# Reading an interface: a minibinder against RsfS

The surface our binder covers belongs to the ribosomal silencing factor RsfS from Lachnospiraceae. It spans a stretch of beta sheet, the loops around it and a neighboring helical segment, with aromatic and aliphatic side chains lying among charged ones. Against it we place a 70-residue minibinder that makes its contacts mainly through two helices.

Here is the target: MANTLDIAKFIKKTLEEKKGENIDIIDISNVSIIADYFVVASASNLTQLEAMKKDLEEKLYREYQMDPKDVEGRRSSTWVLLDYGDIVIHLFTREARDFYNLERIWKDGKMIEA

And here is the starting design: QELEERQIEEILALIMELARKLMELRKKLKKLEEEEEEDEELLEELEEEEEEIETDLRILIYLAKKLINR

Predicted starting complex, target first:
């Protein structure tokens, strides 16, 4: 049985194969109750973002029999959220990612382990 | 504790900013829809912007709820 980090790495690999940009895995387990990991990625356009979303849903189902608990965002959305429980995936266009700077909100928490 | 409060505060600030933008956009849409000769291209553009803001707002609210609901 794959552990949560292995699944997060699989998600990152899937996004890389779809040419996702700046793909970060953020361990938030010690600083937030939302999930264990955020996976954050950028797409260069909405068509690529939708392709990334569809490929993730397909491969997570095929490889891990996982369906999302919730999906926010539609085909033309500049920000899509896929909630898999212990892992929450954020897909952005570049501009939306810079505007929200979401990983910064949770990045400070990782350093609290020290 | 302190980090959770900062996370909540930052998300709420984004929610308030988007809510303000959405209110202004809806005022523009209502005014445009009341005109006898509607600019269909502009109306469609503003409706697409409205949907984008609504989606982003739903995501922010979703995250805020998870932070508040343990």
């Amino acid at each position: 049985m794959a552990n949560t980090l292995d699944i997060a790495k699989f998600i990152k690999k899937t996004l890389e194969e779809k040419k996702g940009e700046n793909i970060d895995i953020i361990d938030i387990s010690n600083v937030s109750i939302i999930a264990d990991y955020f996976v954050v990625a950028s797409a260069s356009n909405l068509t690529q973002l939708e392709a990334m979303k569809k490929d993730l849903e397909e491969k997570l189902y095929r490889e891990y029999q996982m369906d999302p608990k919730d999906v926010e965002g539609r085909r033309s959305s500049t920000w899509v959220l896929l909630d898999y429980g212990d892992i929450v995936i954020h897909l952005f266009t570049r501009e939306a990612r810079d505007f929200y700077n979401l990983e910064r909100i949770w990045k400070d928490g990782k350093m609290i382990e020290a | 504790q302190e980090l959770e409060e900062r996370q909540i505060e930052e998300i709420l600030a984004l929610i308030m900013e988007l809510a303000r933008k959405l209110m202004e956009l809806r005022k523009k849409l209502k005014k445009l829809e009341e005109e006898e000769e509607e600019d269909e291209e502009l109306l469609e553009e503003l409706e697409e912007e409205e949907e984008e803001i609504e989606t982003d707002l739903r995501i922010l609210i979703y995250l805020a709820k998870k932070l508040i609901n343990r």

The binder's first helix runs past the target's V31, Y100, I105 and W106. Its second crosses the sheet at W79 and L81, beside the acidic D70, E72 and D83.

Every structure and every change in binding we discuss is computed by a model, not measured. Each round mutates the working design, meaning the best one so far, and is judged against it.

## 1. E52D

Against the target, the E52D variant is predicted to perform on par with the working design. In the binder's second helix, E52 rests against the target's T78 and hydrogen bonds to it. Aspartate keeps the charge but is a carbon shorter, and only grazes the S76 to T78 loop. That hydrogen bond apparently counts for little. We keep E52.

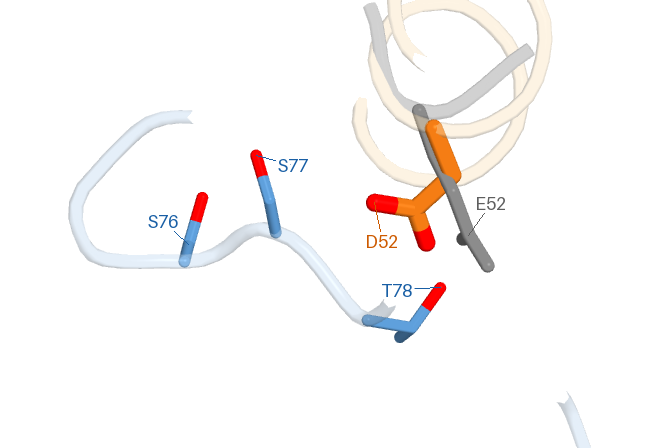
E52D beside the target's S76, S77 and T78, with the old side chain in gray, the new one in orange and target residues in blue. These views use one predicted model apiece and draw its polar contacts as dashes; the description keeps to bonds found in a majority of the models.

## 2. L3P

With L3P, computed affinity improves on the working design. Near the start of the first helix, proline leans on the target's V31 just as leucine does. The new contacts are nearby: the binder's E4 and R6 gain hydrogen bonds to the backbone of the target's I33 and I105, respectively. Proline is often comfortable in a helix's first turn, and it may settle this end into place. We carry L3P forward.

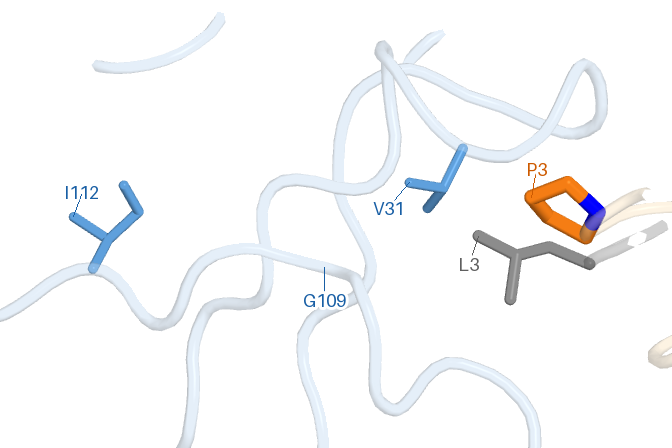
L3P with the target's V31, G109 and I112.

## 3. I59V

Next to the working design, the I59V variant is predicted to bind less well. The binder's I59 sits in the second helix against the target's E72, W79 and L81. Valine reaches the same residues with one carbon fewer, so it probably fills the space less completely. Farther off, the binder's E4 loses its backbone hydrogen bond. Isoleucine stays.

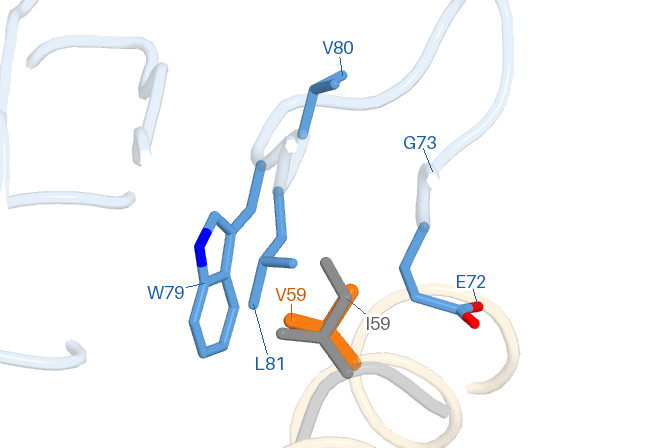
I59V among the target's E72, G73, W79, V80 and L81.

## 4. E4F/R6Y/Y62N

Together, E4F/R6Y/Y62N are expected to lower affinity sharply. In the first helix, F4 gives up glutamate's hold on the target's I33 and only brushes V31. Y6 hydrogen bonds to the target's R104 but loses arginine's salt bridge to D108.

In the second helix, N62 trades tyrosine's contacts with the target's D70, L81 and D83 for a hydrogen bond to E72. The binder's Q7 also loses its hydrogen bonds to V31, S32 and W106. With so much changing, we cannot blame one mutation, and we keep none.

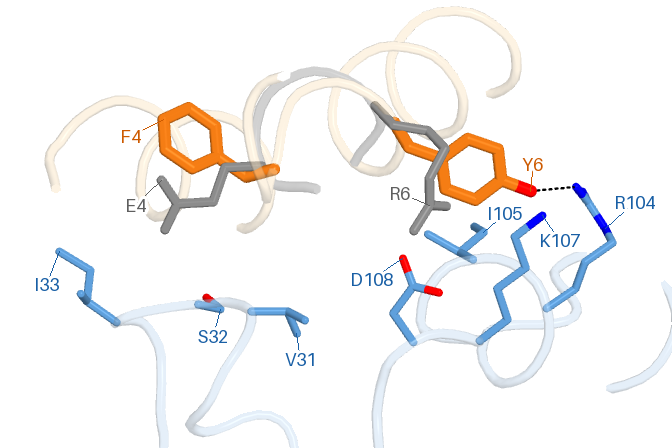
R6Y and E4F near the target's V31, S32, I33, R104, I105, K107 and D108.

## 5. L60F

Against the target, L60F performs worse than the working design in the model. Leucine here in the second helix touches the target's W79, and phenylalanine reaches Y100 as well. But the binder's L14 loses contact with Y100, and its L63 with H90. The larger ring seems to displace its neighbors, so we stay with leucine.

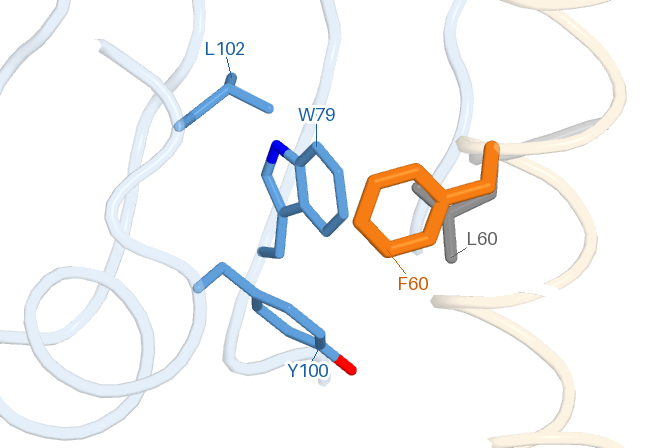
L60F with the target's W79, Y100 and L102.

## 6. L63Y

For L63Y, predicted affinity falls far below that of the working design. One helical turn along, the binder's L63 nestles against the target's W79, L81 and H90. With tyrosine, the model cannot place the binder reliably, so we have no new contacts to read. A bulky ring with a polar tip plausibly does not fit this largely hydrophobic spot. We keep L63.

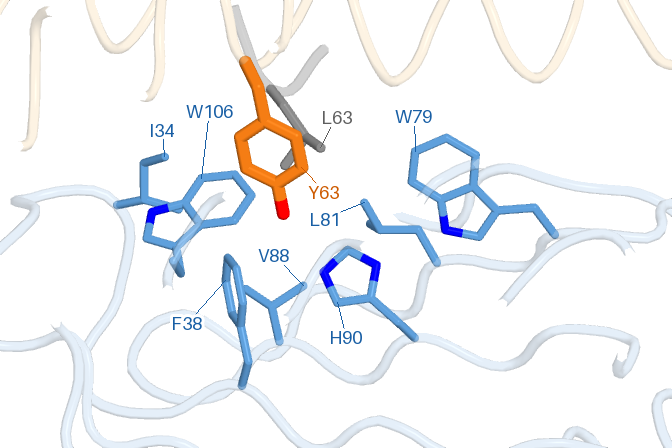
L63Y amid the target's I34, F38, W79, L81, V88, H90 and W106.

## 7. I59N

Compared with the working design, I59N is predicted to bind more weakly. Asparagine still touches the target's W79 and L81 and adds a hydrogen bond to the W79 backbone, but it loses isoleucine's contact with E72. As with valine, the binder's E4 loses its backbone hydrogen bond. Both results suggest that this site prefers isoleucine's nonpolar bulk, and we retain it.

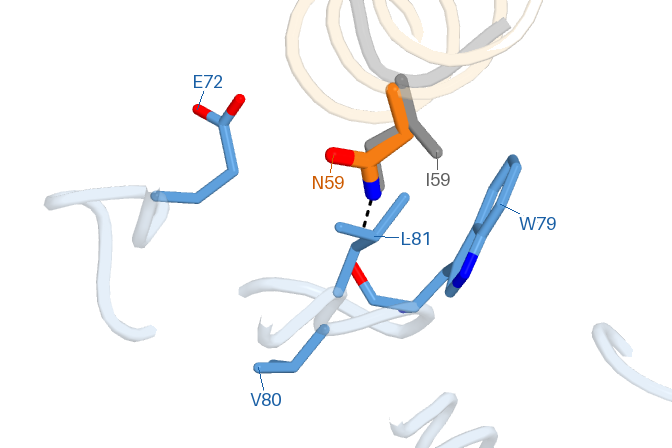
I59N with the target's E72, W79, V80 and L81.

## 8. L18D/E48I/Y62K

The combination L18D/E48I/Y62K is expected to raise affinity for the target. In the first helix, D18 keeps leucine's contact with the target's Y100 and adds a hydrogen bond to it. Position 48, in the second helix, makes no consistent contact before or after. K62 leaves behind tyrosine's contacts with the target's L81 and D83 and forms salt bridges with D70 and E72.

A positive charge suits that acidic patch, although this round cannot divide the credit. The gain comes despite the binder's E4 letting go of the target's I33, and its L63 of L81. All three mutations enter the working design.

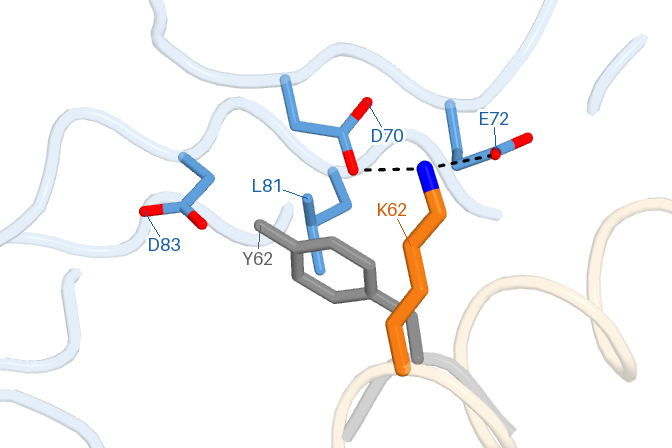
Y62K with the target's D70, E72, L81 and D83.

## 9. L67M

Against the target, L67M is modelled as level with the working design. Near the end of the second helix, L67 lies against the target's I34. The longer, flexible methionine keeps that contact and extends to W106, with no evident benefit. Leucine remains.

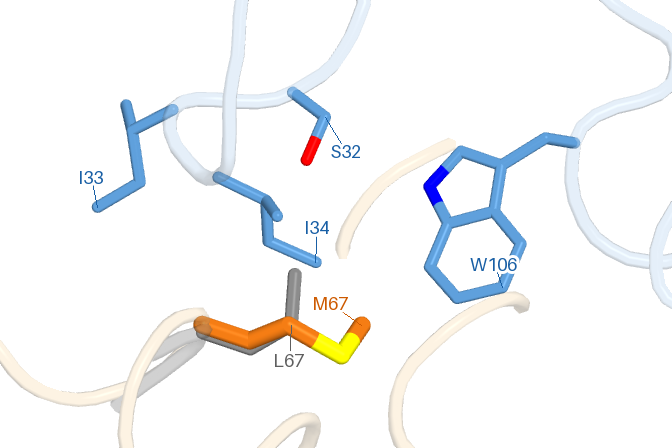
L67M near the target's S32, I33, I34 and W106.

## 10. Q7M

With Q7M, computed affinity declines from the working design. In the first helix, Q7 rests on the target's I105 and W106 while hydrogen bonding to S32, W106 and the backbone of V31. Methionine preserves the packing but has no amide to make those bonds. Their loss is the likely cost, so we hold on to glutamine.

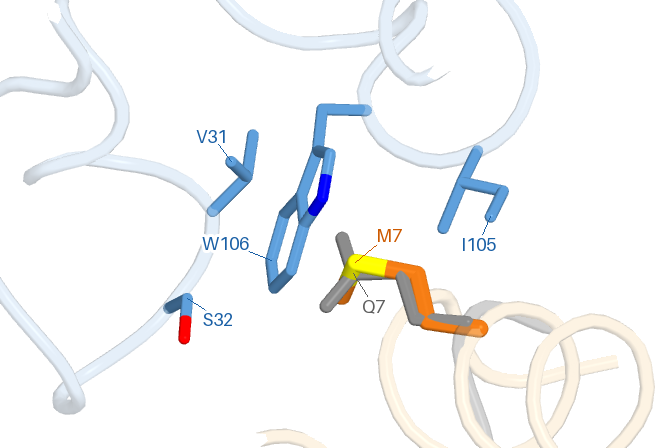
Q7M with the target's V31, S32, I105 and W106.

## 11. K62A

Next to the working design, the K62A variant is predicted to bind far worse. Alanine is short and uncharged: lysine's salt bridges to the target's D70 and E72 vanish, and no lasting contact replaces them. This single mutation supports an important role for K62, though it does not tell us how much of round 8's gain came from replacing tyrosine. K62 stays.

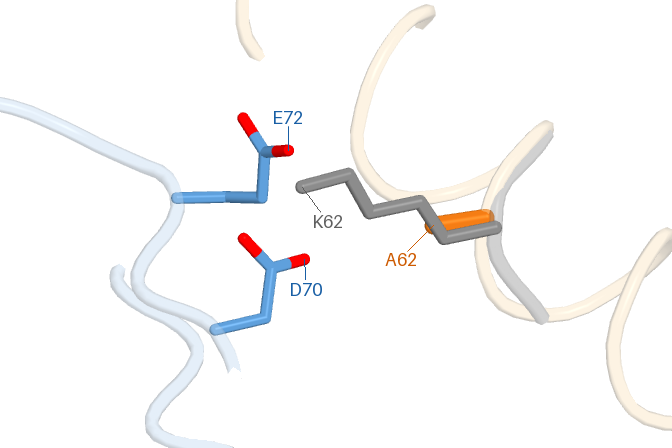
K62A opposite the target's D70 and E72.

## 12. R6Y/E10Q/E17I

R6Y/E10Q/E17I is expected to weaken binding greatly. All three sit in the first helix. In the working design, R6 forms a salt bridge with the target's D108, E10 forms one with R104, and E17 just skims F99. The variant has no trustworthy bound arrangement to inspect.

Removing those charge pairs is a plausible cause. R6Y also appears in round 4, but it is never tested alone, so its share is uncertain. We discard the set.

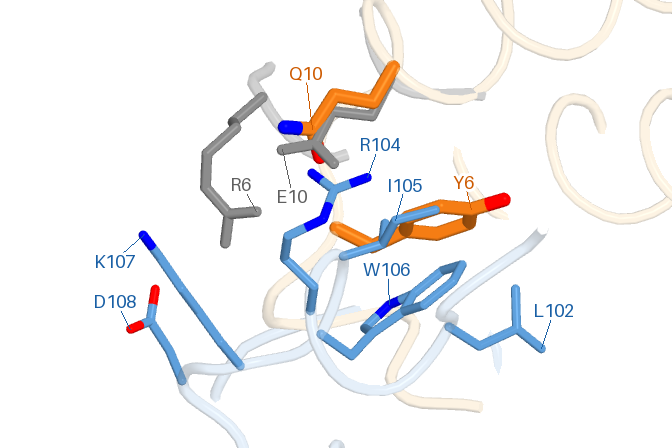
R6Y and E10Q, with the variant laid onto the earlier design's pose, near the target's L102, R104, I105, W106, K107 and D108.

## 13. E52Q

Against the target, E52Q is predicted to outperform the working design. By now the binder's E52 makes only glancing contact with the target's S76 and T78. Glutamine has similar reach, but its neutral amide can donate a hydrogen bond, and it makes one to the S76 backbone. Neither glutamate nor the aspartate of round 1 offers such a donor, which may explain the difference. We adopt E52Q.

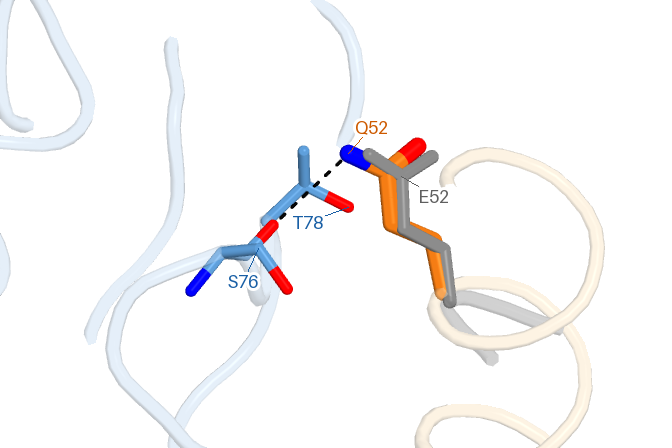
E52Q beside the target's S76 and T78.

## 14. I11V

For I11V, computed affinity shows no real departure from the working design. In the first helix, I11 sits against the target's W106, which the smaller valine scarcely reaches. The binder's R6 also loses a hydrogen bond to the target's R104 backbone. The contacts do not explain why these losses cost so little. We keep I11.

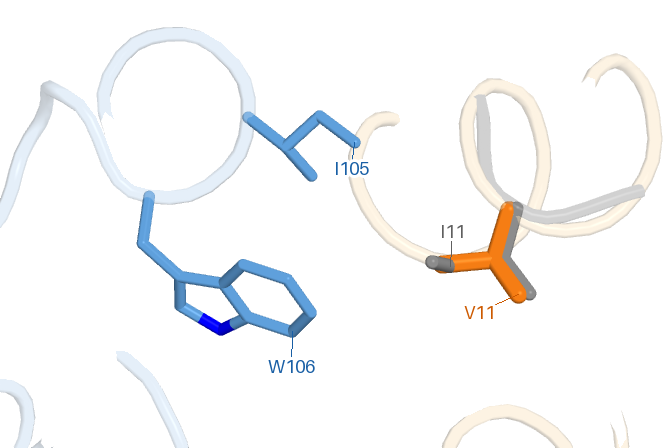
I11V with the target's I105 and W106.

## 15. L67F

The L67F variant and the working design are predicted to bind about equally well. Like methionine, phenylalanine keeps the contact with the target's I34 and adds W106. The binder's E4 regains its hydrogen bond to the I33 backbone, while R6 loses its bond to R104. Position 67 appears to accept larger hydrophobic side chains without rewarding them, and leucine stays.

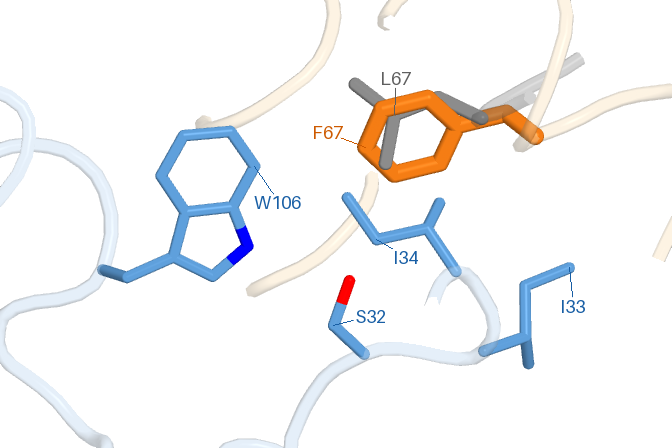
L67F near the target's S32, I33, I34 and W106.

## 16. R58F

R58F is expected to lower affinity by a wide margin. From the second helix, R58 lies along the target's E72 and forms a salt bridge with it. Phenylalanine keeps the contact but cannot pair with the charge. New contacts elsewhere, from the binder's E17 to F99 and its L60 to Y100, do not compensate. We infer that the positive charge matters, and we keep R58.

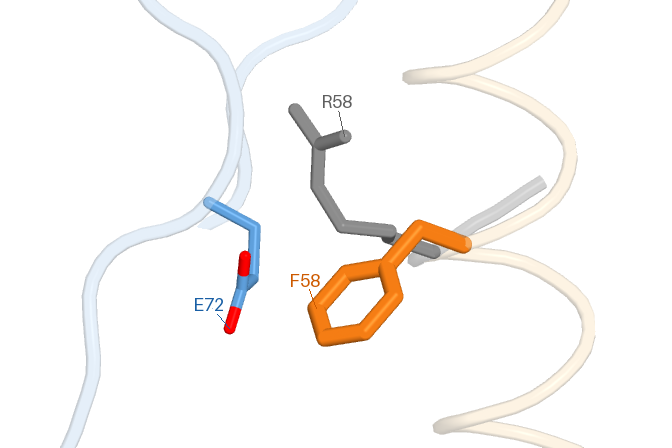
R58F against the target's E72.

## 17. K62P

Against the target, K62P is predicted to perform far worse than the working design. Proline removes the charge that pairs with the target's D70 and E72, and the model finds no dependable placement for the binder. Unlike position 3, this site is well inside a helix, where proline can also break backbone hydrogen bonding. Alanine already fares badly here, so losing lysine may be explanation enough. K62 remains.

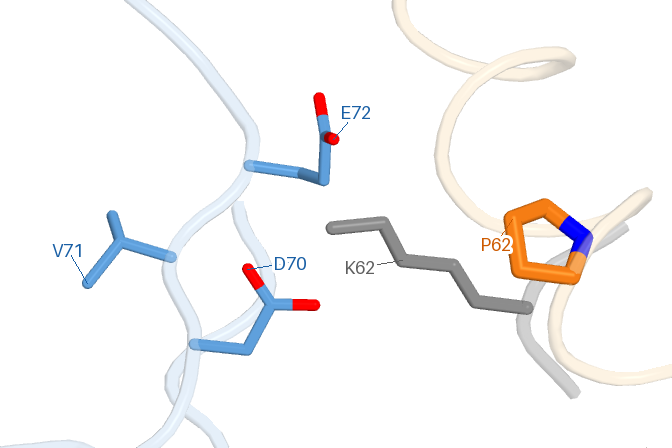
K62P, with the variant laid onto the earlier design's pose, near the target's D70, V71 and E72.

## What this target asks of a binder

Our best design is the one from round 13, carrying L3P/L18D/E48I/E52Q/Y62K. It is predicted to bind far better than the starting design, with a confidently modelled interface.

Here is its sequence: QEPEERQIEEILALIMEDARKLMELRKKLKKLEEEEEEDEELLEELEIEEEQIETDLRILIKLAKKLINR

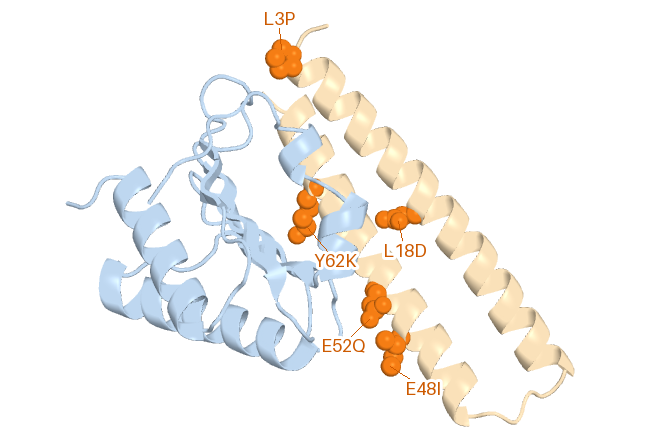
The final complex, with the target in pale blue, the binder in pale orange and the side chains that differ from the start as orange spheres.

The predictions favor a hydrophobic center of closely matched size: the binder's I59, L60 and L63 over the target's W79 and its neighbors. Beside it, they favor long, positive side chains at binder positions 58 and 62, facing the target's E72 and D70.

They also favor glutamine at binder positions 7 and 52, where an amide can hydrogen bond to the target's loops, and proline at position 3. The binder's R6 and E10, paired with the target's D108 and R104, look worth preserving, as does D18 against Y100, though none is tested alone. Positions 11 and 67 tolerate the hydrophobic swaps we have seen.

What the predictions warn against is a smaller or polar residue at binder position 59, aromatic rings at 60 and 63, a nonpolar replacement at 7, and giving up the positive charges that face the target's acidic patch.